Substitutions in a minibinder against NrdR

The binder covers a mostly helical surface of the bacterial transcriptional repressor NrdR, where aromatic and aliphatic side chains lie among charged ones. It is an 81-residue minibinder that meets this surface with two helices and their connecting loop.

Target sequence: MNCPFCNNSETKVVDSRDTNDGKTTRRRRECLKCAARFSTYEEVELLRVTVVKKNGEKVEYDKTKIEIGVRKALEKRPVSTEKIAKLLGDIEYSLHSLEKSEITTREIGKIVLKKLRELDEVAYVRFASVYKSFSSIESFKRELDTFDK

Starting binder sequence: GEMERLKAKERRMERLLARIQERLAFFQEYMAILERYKDDPGDKETVAELMVDARRMMKMLRELIAELKGKLARTRARMAQ

Predicted structure:
């Protein structure tokens, strides 16, 4: 880890603390050249992928977008916070297990739908209504019309 | 030649038909789930709205299947001549 003040590559850890329910480790570091002290934050990186949208646009994977959609689908459902957290972890593990640098929104949606169905079928149908849009039927109609003479 | 074009057209139609039928099967299962929860006191209005939407989508998919089967039959008839 390079010193942010003198760019020397030799820094040492002088203290470490787990924070944020064990998800983040805060480390105090000291530069061996200029003795400056600074903090770094270390998290497990389970998923480092690019998401390819239906229109071909590529964006960085953002787990908060999946979390928001899942929590909305589970709104008012009798599902504990612990089960929701486990579901979100299982989704990320499934995405990680694909071992791909690029994934489609369709692939993400399939994994989310599968996991939601296992947890709460009402949440599954709520999420599926967003995932399976009316516009896809229009796409079938357009393709069907290409066969006219 | 024309036979090759007709065979390619037939194969494209068959693939589209399979995709539409798969989507219909999805909504049939989706509807079966909604029926189990239609009286769920926590979400009965939402379930009812989704059932209306699902019925409409299934009707549209069935109409597309019927139309495509008609086009496919005409293409196959031309290939037989």
């Amino acid at each position: 880890m390079n010193c942010p003040f003198c760019n020397n590559s030799e820094t040492k850890v002088v203290d470490s603390r787990d924070t944020n329910d064990g998800k983040t480790t805060r480390r105090r570091r000291e530069c061996l050249k200029c003795a400056a002290r600074f903090s770094t934050y270390e998290e497990v990186e389970l998923l480092r992928v690019t998401v390819v949208k239906k229109n071909g646009e590529k964006v960085e994977y953002d787990k908060t977008k999946i979390e928001i959609g899942v929590r909305k689908a589970l709104e008012k459902r009798p599902v504990s916070t612990e089960k929701i957290a486990k579901l979100l972890g299982d989704i990320e593990y499934s995405l990680h297990s694909l071992e791909k640098s690029e994934i489609t929104t369709r692939e993400i949606g399939k994994i989310v739908l599968k996991k939601l169905r296992e947890l709460d079928e009402v949440a599954y149908v709520r999420f599926a209504s967003v995932y399976k849009s009316f516009s896809s039927i229009e796409s079938f109609k357009r393709e069907l019309d290409t066969f006219d003479k | 030649g024309e036979m090759e074009r007709l065979k390619a057209k037939e194969r494209r139609m068959e693939r589209l038909l399979a995709r539409i039928q798969e989507r219909l099967a999805f909504f049939q299962e989706y509807m079966a789930i909604l029926e189990r929860y239609k009286d769920d006191p926590g979400d009965k209005e939402t379930v009812a709205e989704l059932m209306v939407d699902a019925r409409r989508m299934m009707k549209m998919l069935r109409e597309l299947i019927a139309e495509l089967k008609g086009k496919l039959a005409r293409t196959r008839a031309r290939m037989a001549q």

All structures, and all verdicts on whether binding rises, falls or holds, are computed rather than measured. Glu75, Lys76, Arg77 and residues numbered above 100 belong to the target; all others named belong to the binder. Each candidate is made from and compared with the running best, initially the starting binder, and its substitutions carry forward only where stated.

1. What does p.Arg19Lys/p.Ile20Phe do in the first helix? Prediction: Binding is expected to stay about the same. Lys19 keeps the salt bridge to target Glu143 but leaves Phe140, against which Phe20 packs as isoleucine does. Binder Leu16 also loses Phe140, so the larger ring may merely redistribute packing.

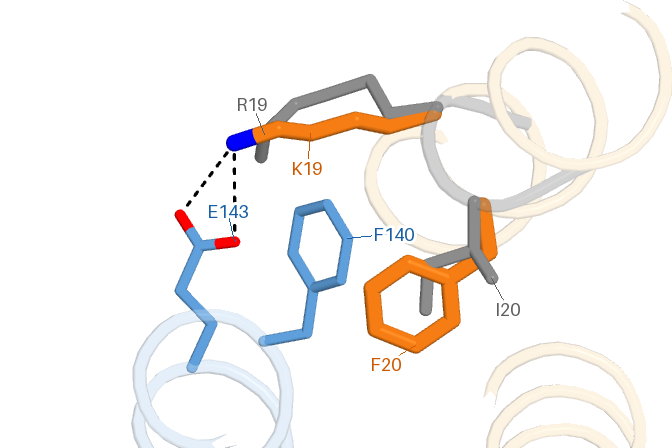
p.Arg19Lys/p.Ile20Phe near Phe140 and Glu143, with old side chains gray, new ones orange and target residues blue. Each close-up shows one of several predicted models, with close polar atoms joined by dashes; a bond that most other predictions lack is treated as absent in the text.

2. How does p.Arg19Asn/p.Lys71His, one change per helix, fare? Prediction: Predicted affinity hardly moves. Asn19 retains Phe140 but gives up the Glu143 salt bridge. His71 trades Leu144 for Phe147 and holds Asp148 by a hydrogen bond instead of a salt bridge, suggesting that neither charge pair is essential.

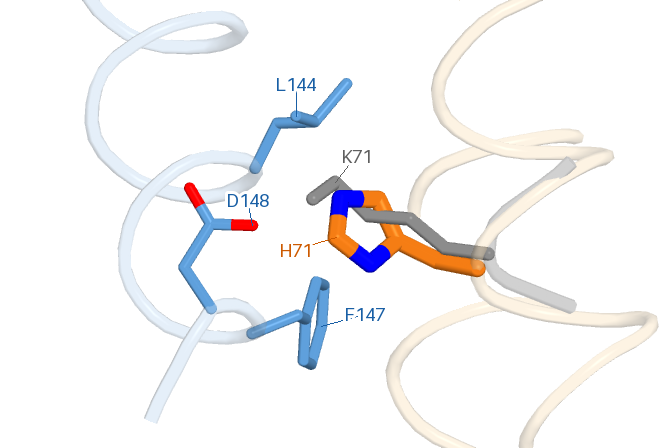
p.Lys71His beside target Leu144, Phe147 and Asp148.

3. What follows from p.Arg56Leu/p.Leu68Val in the second helix? Prediction: The predicted effect is roughly neutral. Leu56 gains a nonpolar contact with target Phe134, and Val68 shifts from Phe147 to Leu144. Binder Leu64 loses Leu144 and Asp40 loses Arg77, so gains and losses may cancel.

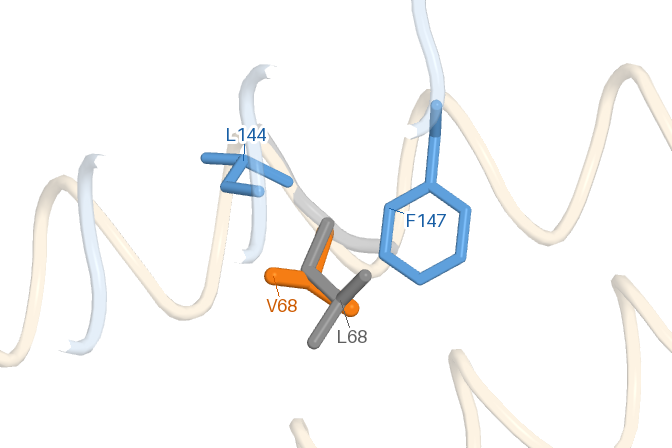
p.Leu68Val beside target Leu144 and Phe147.

4. Does p.Met13Leu/p.Arg19Gln alter binding? Prediction: Predicted affinity stays about level. Leucine takes over methionine's hydrophobic contact with target Phe147. Gln19 rests against Phe140 without pairing with Glu143, again suggesting that this salt bridge is dispensable.

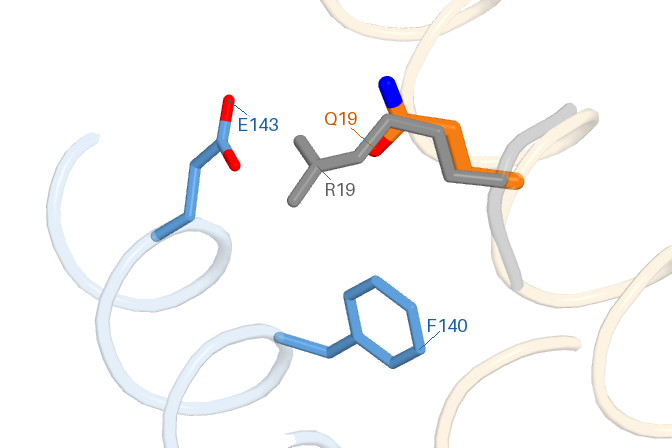
p.Arg19Gln beside target Phe140 and Glu143.

5. What about p.Arg12Ile/p.Phe26Met in the first helix? Prediction: This candidate is expected to be a stronger binder and becomes the running best. Ile12 keeps Phe147 but drops a hydrogen bond to Thr146, while Met26 lies against Lys132 instead of Ala128. Binder Tyr30 exchanges its hydrogen bond to the Val125 backbone for contact with Tyr124, Thr46 bonds to Arg126, and Val47 reaches Val122. The helices may seat better, though neither substitution can be credited alone.

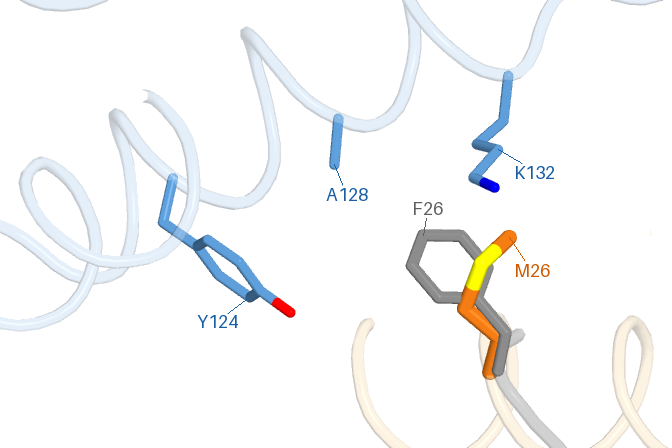
p.Phe26Met beside target Tyr124, Ala128 and Lys132.

6. How does p.Ile33Ala/p.Gly42Trp compare? Prediction: Predicted affinity decreases sharply. Ile33 nestles against target Glu121, Tyr124 and Val125, which alanine scarcely reaches. In the loop, Trp42 meets Arg126, while the Thr46 hydrogen bond to Arg126 and the Asp43 salt bridge to Arg77 disappear. A cavity, a crowded loop or both could be responsible.

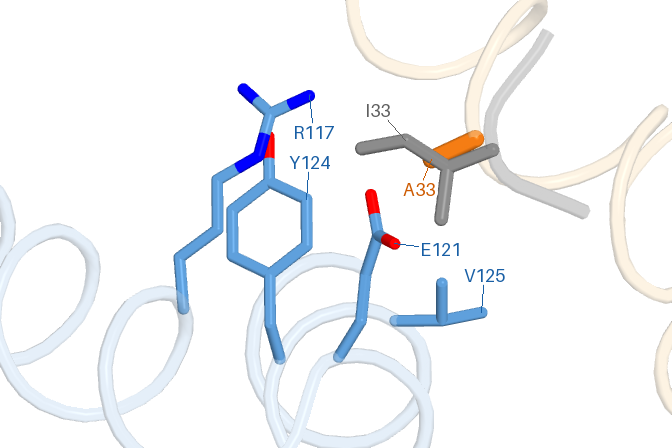
p.Ile33Ala beside target Glu121, Tyr124 and Val125.

7. What happens with p.Glu29Asp/p.Asp40Pro? Prediction: Little change in binding is expected. The shorter Asp29 loses the salt bridge to target Arg117, and Pro40 in the loop loses the one to Arg77. These pairs may contribute little, or a new hydrogen bond from binder Arg23 to the Lys132 backbone may compensate.

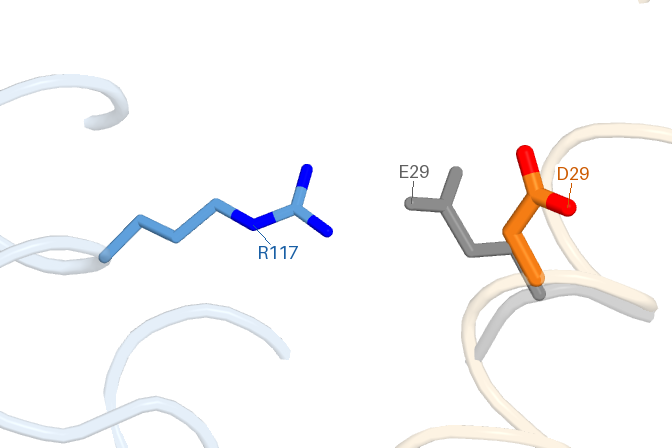
p.Glu29Asp beside target Arg117.

8. What is the effect of p.Arg5Asp/p.Arg19Ile? Prediction: The predicted effect is negative. Neither residue at position 5 makes lasting contact with the target. Ile19 keeps Phe140 and loses Glu143, but so do asparagine and glutamine in neutral candidates, so the contacts leave this decline unexplained.

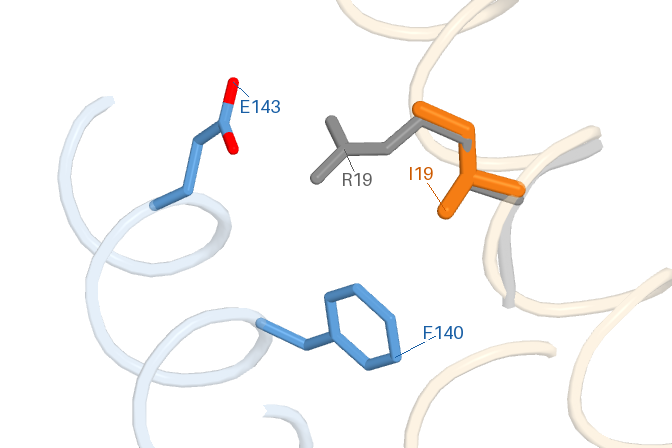
p.Arg19Ile beside target Phe140 and Glu143.

9. Does p.Ile12Tyr/p.Arg56Val shift the balance? Prediction: Predicted affinity is about the same. Tyr12 stays against target Phe147 and adds a hydrogen bond to Glu143, while position 56 remains unengaged. The new bond may do little more than replace bonds to water.

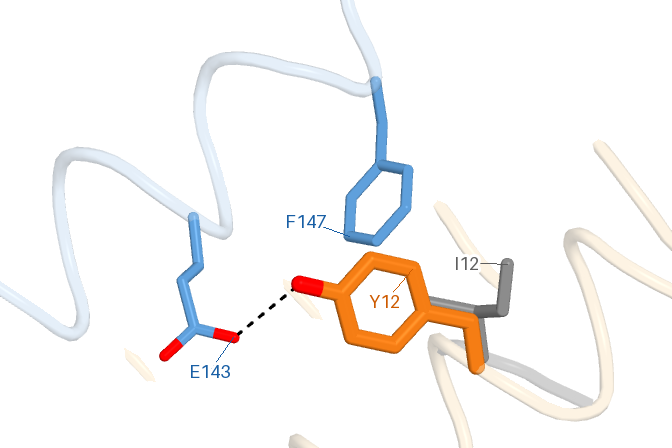
p.Ile12Tyr beside target Glu143 and Phe147.

10. How does p.Phe27Tyr/p.Arg56Glu perform? Prediction: It is expected to bind about equally well. Phe27 only grazes target Lys132, and neither new side chain finds a stable partner. That plausibly explains the tolerance, although binder Met57 loses Phe134.

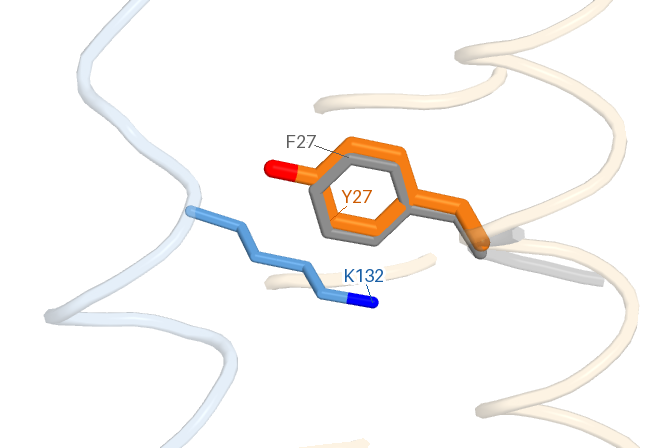
p.Phe27Tyr beside target Lys132.

11. What comes of p.Met13Phe/p.Tyr30Trp in the first helix? Prediction: The pair is predicted to diminish binding. Phe13 still touches Phe147, but binder Lys9 loses its hydrogen bond to that residue's backbone. Trp30 keeps Val125 and Ala128 while trading Tyr124 for Ser129, and Arg126 loses its bonds to Asp43 and Thr46. Either larger side chain may displace its neighbors.

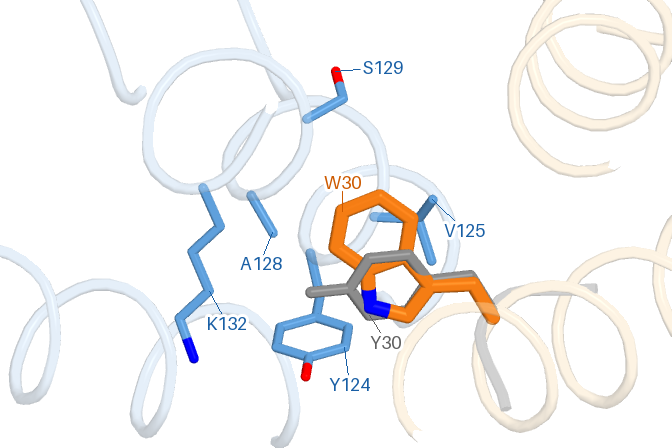
p.Tyr30Trp beside target Tyr124, Val125, Ala128 and Ser129.

12. Where does p.Met26Glu/p.Leu68Asp leave binding? Prediction: The predicted effect is close to neutral. Glu26 forms a salt bridge with target Lys132, while Asp68 keeps Leu144 but loses Phe147. A favorable charge pair may offset the cost of placing a carboxylate on a nonpolar surface.

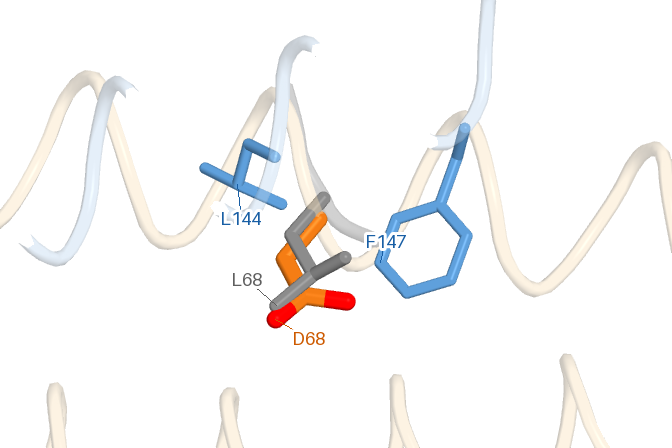
p.Leu68Asp beside target Leu144 and Phe147.

13. What does p.Tyr30Lys/p.Lys71Ser bring? Prediction: This candidate is expected to be a weaker binder. Lys30 retains only Val125 of tyrosine's three partners. Ser71 hydrogen-bonds to Asp148, whose salt bridge passes to binder Arg74, and positions 64 and 71 both lose Leu144. Reduced hydrophobic coverage at either site is a likely cause.

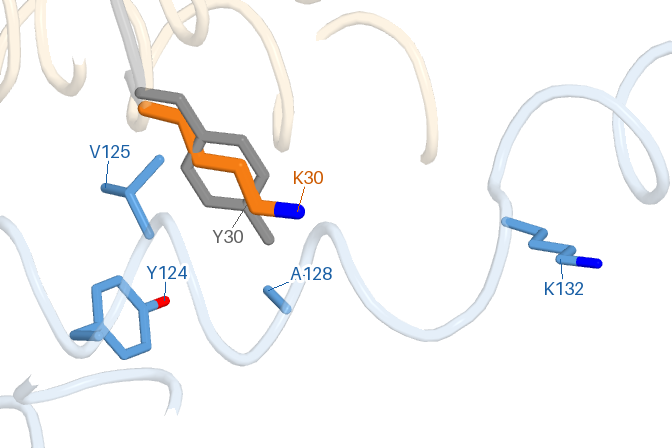
p.Tyr30Lys beside target Tyr124, Val125 and Ala128.

14. How does p.Ile20Gln/p.Tyr30Leu fare? Prediction: The predicted effect is strongly negative. Leu30 keeps all three of tyrosine's partners, but polar Gln20 hardly reaches Phe140. Binder Arg19 also loses Phe140, and Leu16 loses Glu143 and Leu144. This suggests loosened packing around position 20, although a cost from Leu30 cannot be excluded.

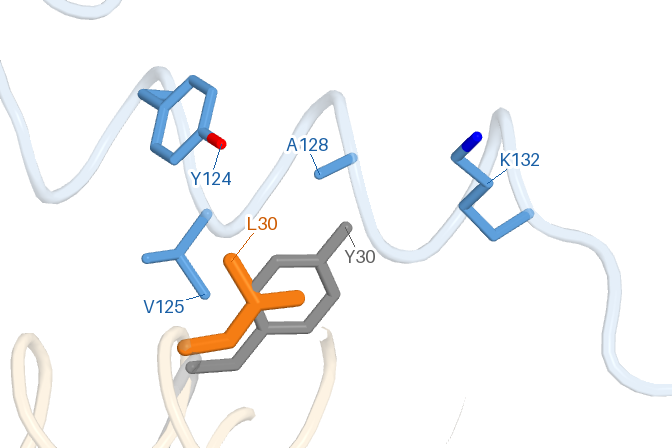
p.Tyr30Leu beside target Tyr124, Val125 and Ala128.

15. Does p.Ile12Val/p.Glu29Arg make a difference? Prediction: Predicted affinity holds roughly steady. The smaller Val12 still reaches target Phe147. Reversing the charge at position 29 removes the Arg117 salt bridge, which, as in candidate 7, appears to matter little.

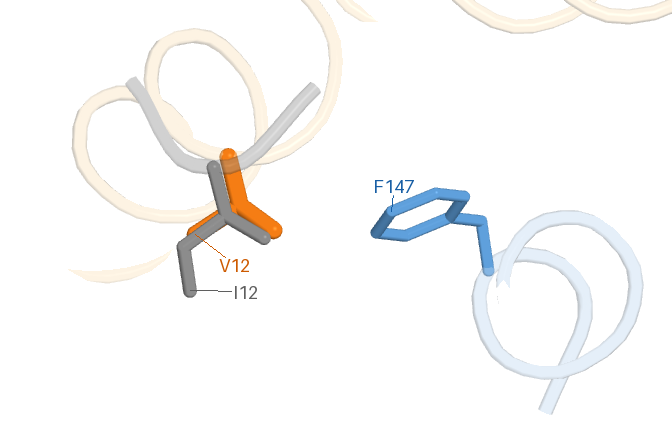
p.Ile12Val beside target Phe147.

16. What results from p.Arg36Val/p.Leu50Met, one change per helix? Prediction: Predicted affinity decreases. Valine cannot keep arginine's salt bridge to target Glu121. Met50 touches Val125 as well as Arg126, but binder Thr46 loses its hydrogen bond to Arg126. The lost polar contacts may outweigh the added packing.

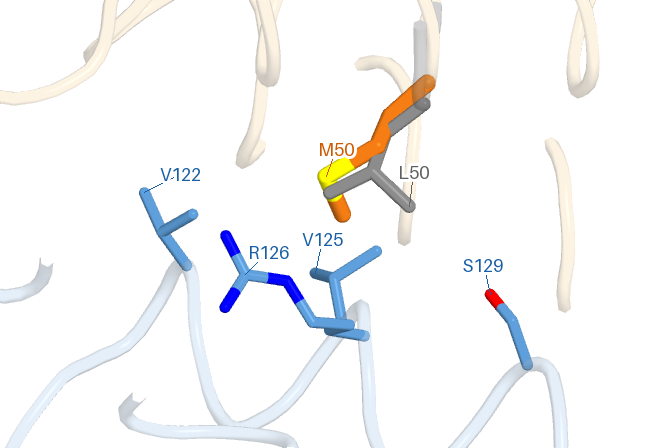
p.Leu50Met beside target Val122, Val125, Arg126 and Ser129.

17. How does p.Met26Glu/p.Asp43Ser compare? Prediction: The pair is predicted to boost binding, and both substitutions join the running best. Glu26 lies along target Lys132 and adds a salt bridge to it. In the loop, Ser43 replaces salt bridges to Arg77 and Arg126 with a hydrogen bond to Arg77. The Lys132 pairing may be a benefit that Asp68 masks in candidate 12, but serine could also contribute.

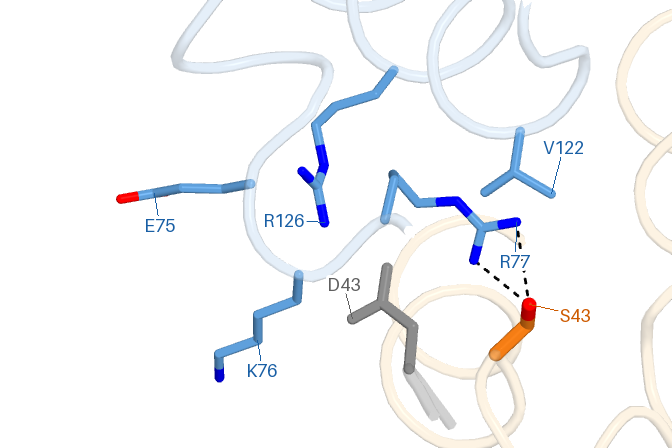
p.Asp43Ser beside target Lys76, Arg77 and Arg126.

18. What happens with p.Met13Phe/p.Tyr30Ile? Prediction: This candidate is expected to be a much weaker binder. Ile30 keeps only Val125, losing Tyr124, Ala128 and the hydrogen bond that Tyr30 now makes to Lys132. Phe13 retains Phe147, but Leu68 loses it, Lys9 again loses its backbone bond, and Glu67 parts from Lys141. Both substitutions may share the cost.

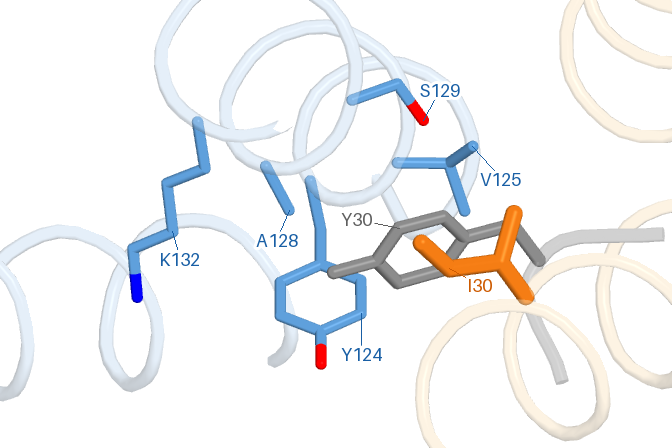
p.Tyr30Ile beside target Tyr124, Val125, Ala128 and Lys132.

The overall best is candidate 17, which carries p.Arg12Ile/p.Phe26Glu/p.Asp43Ser relative to the start. It is expected to be a much stronger binder than the starting design, and its interface is modelled with confidence.

Final binder sequence: GEMERLKAKERIMERLLARIQERLAEFQEYMAILERYKDDPGSKETVAELMVDARRMMKMLRELIAELKGKLARTRARMAQ

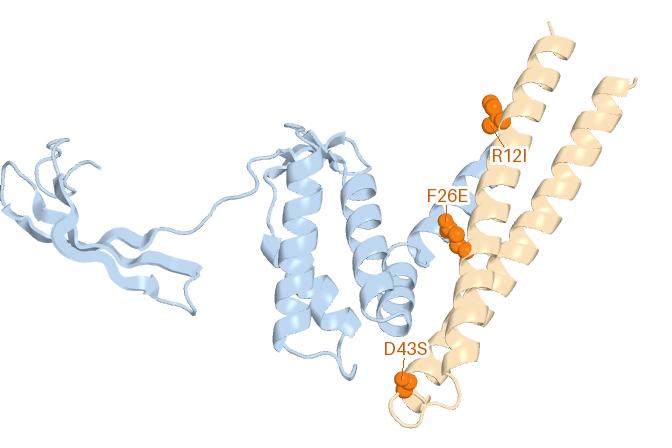
The final complex, with the target pale blue, the binder pale orange and side chains that differ from the start as orange spheres.

The predictions favor a binder that covers two hydrophobic patches on NrdR. Binder Tyr30 and Ile33 cover the one around Tyr124 and Val125. Nonpolar side chains at 12, 13, 16 and 20, joined by 57, 60, 61, 64 and 68, cover the one running from Phe134 to Phe147. Around these, the favored polar arrangement has Glu26 facing Lys132, Arg36 facing Glu121, Ser43 facing Arg77 and Thr46 facing Arg126. Positions 12, 29 and 56 appear tolerant of varied side chains.

The predictions argue against replacing Tyr30, shrinking Ile33, making position 20 polar, removing the charge at 36, or placing bulky rings at 13 or 42. Each of these cautions is an inference from substitutions made in pairs.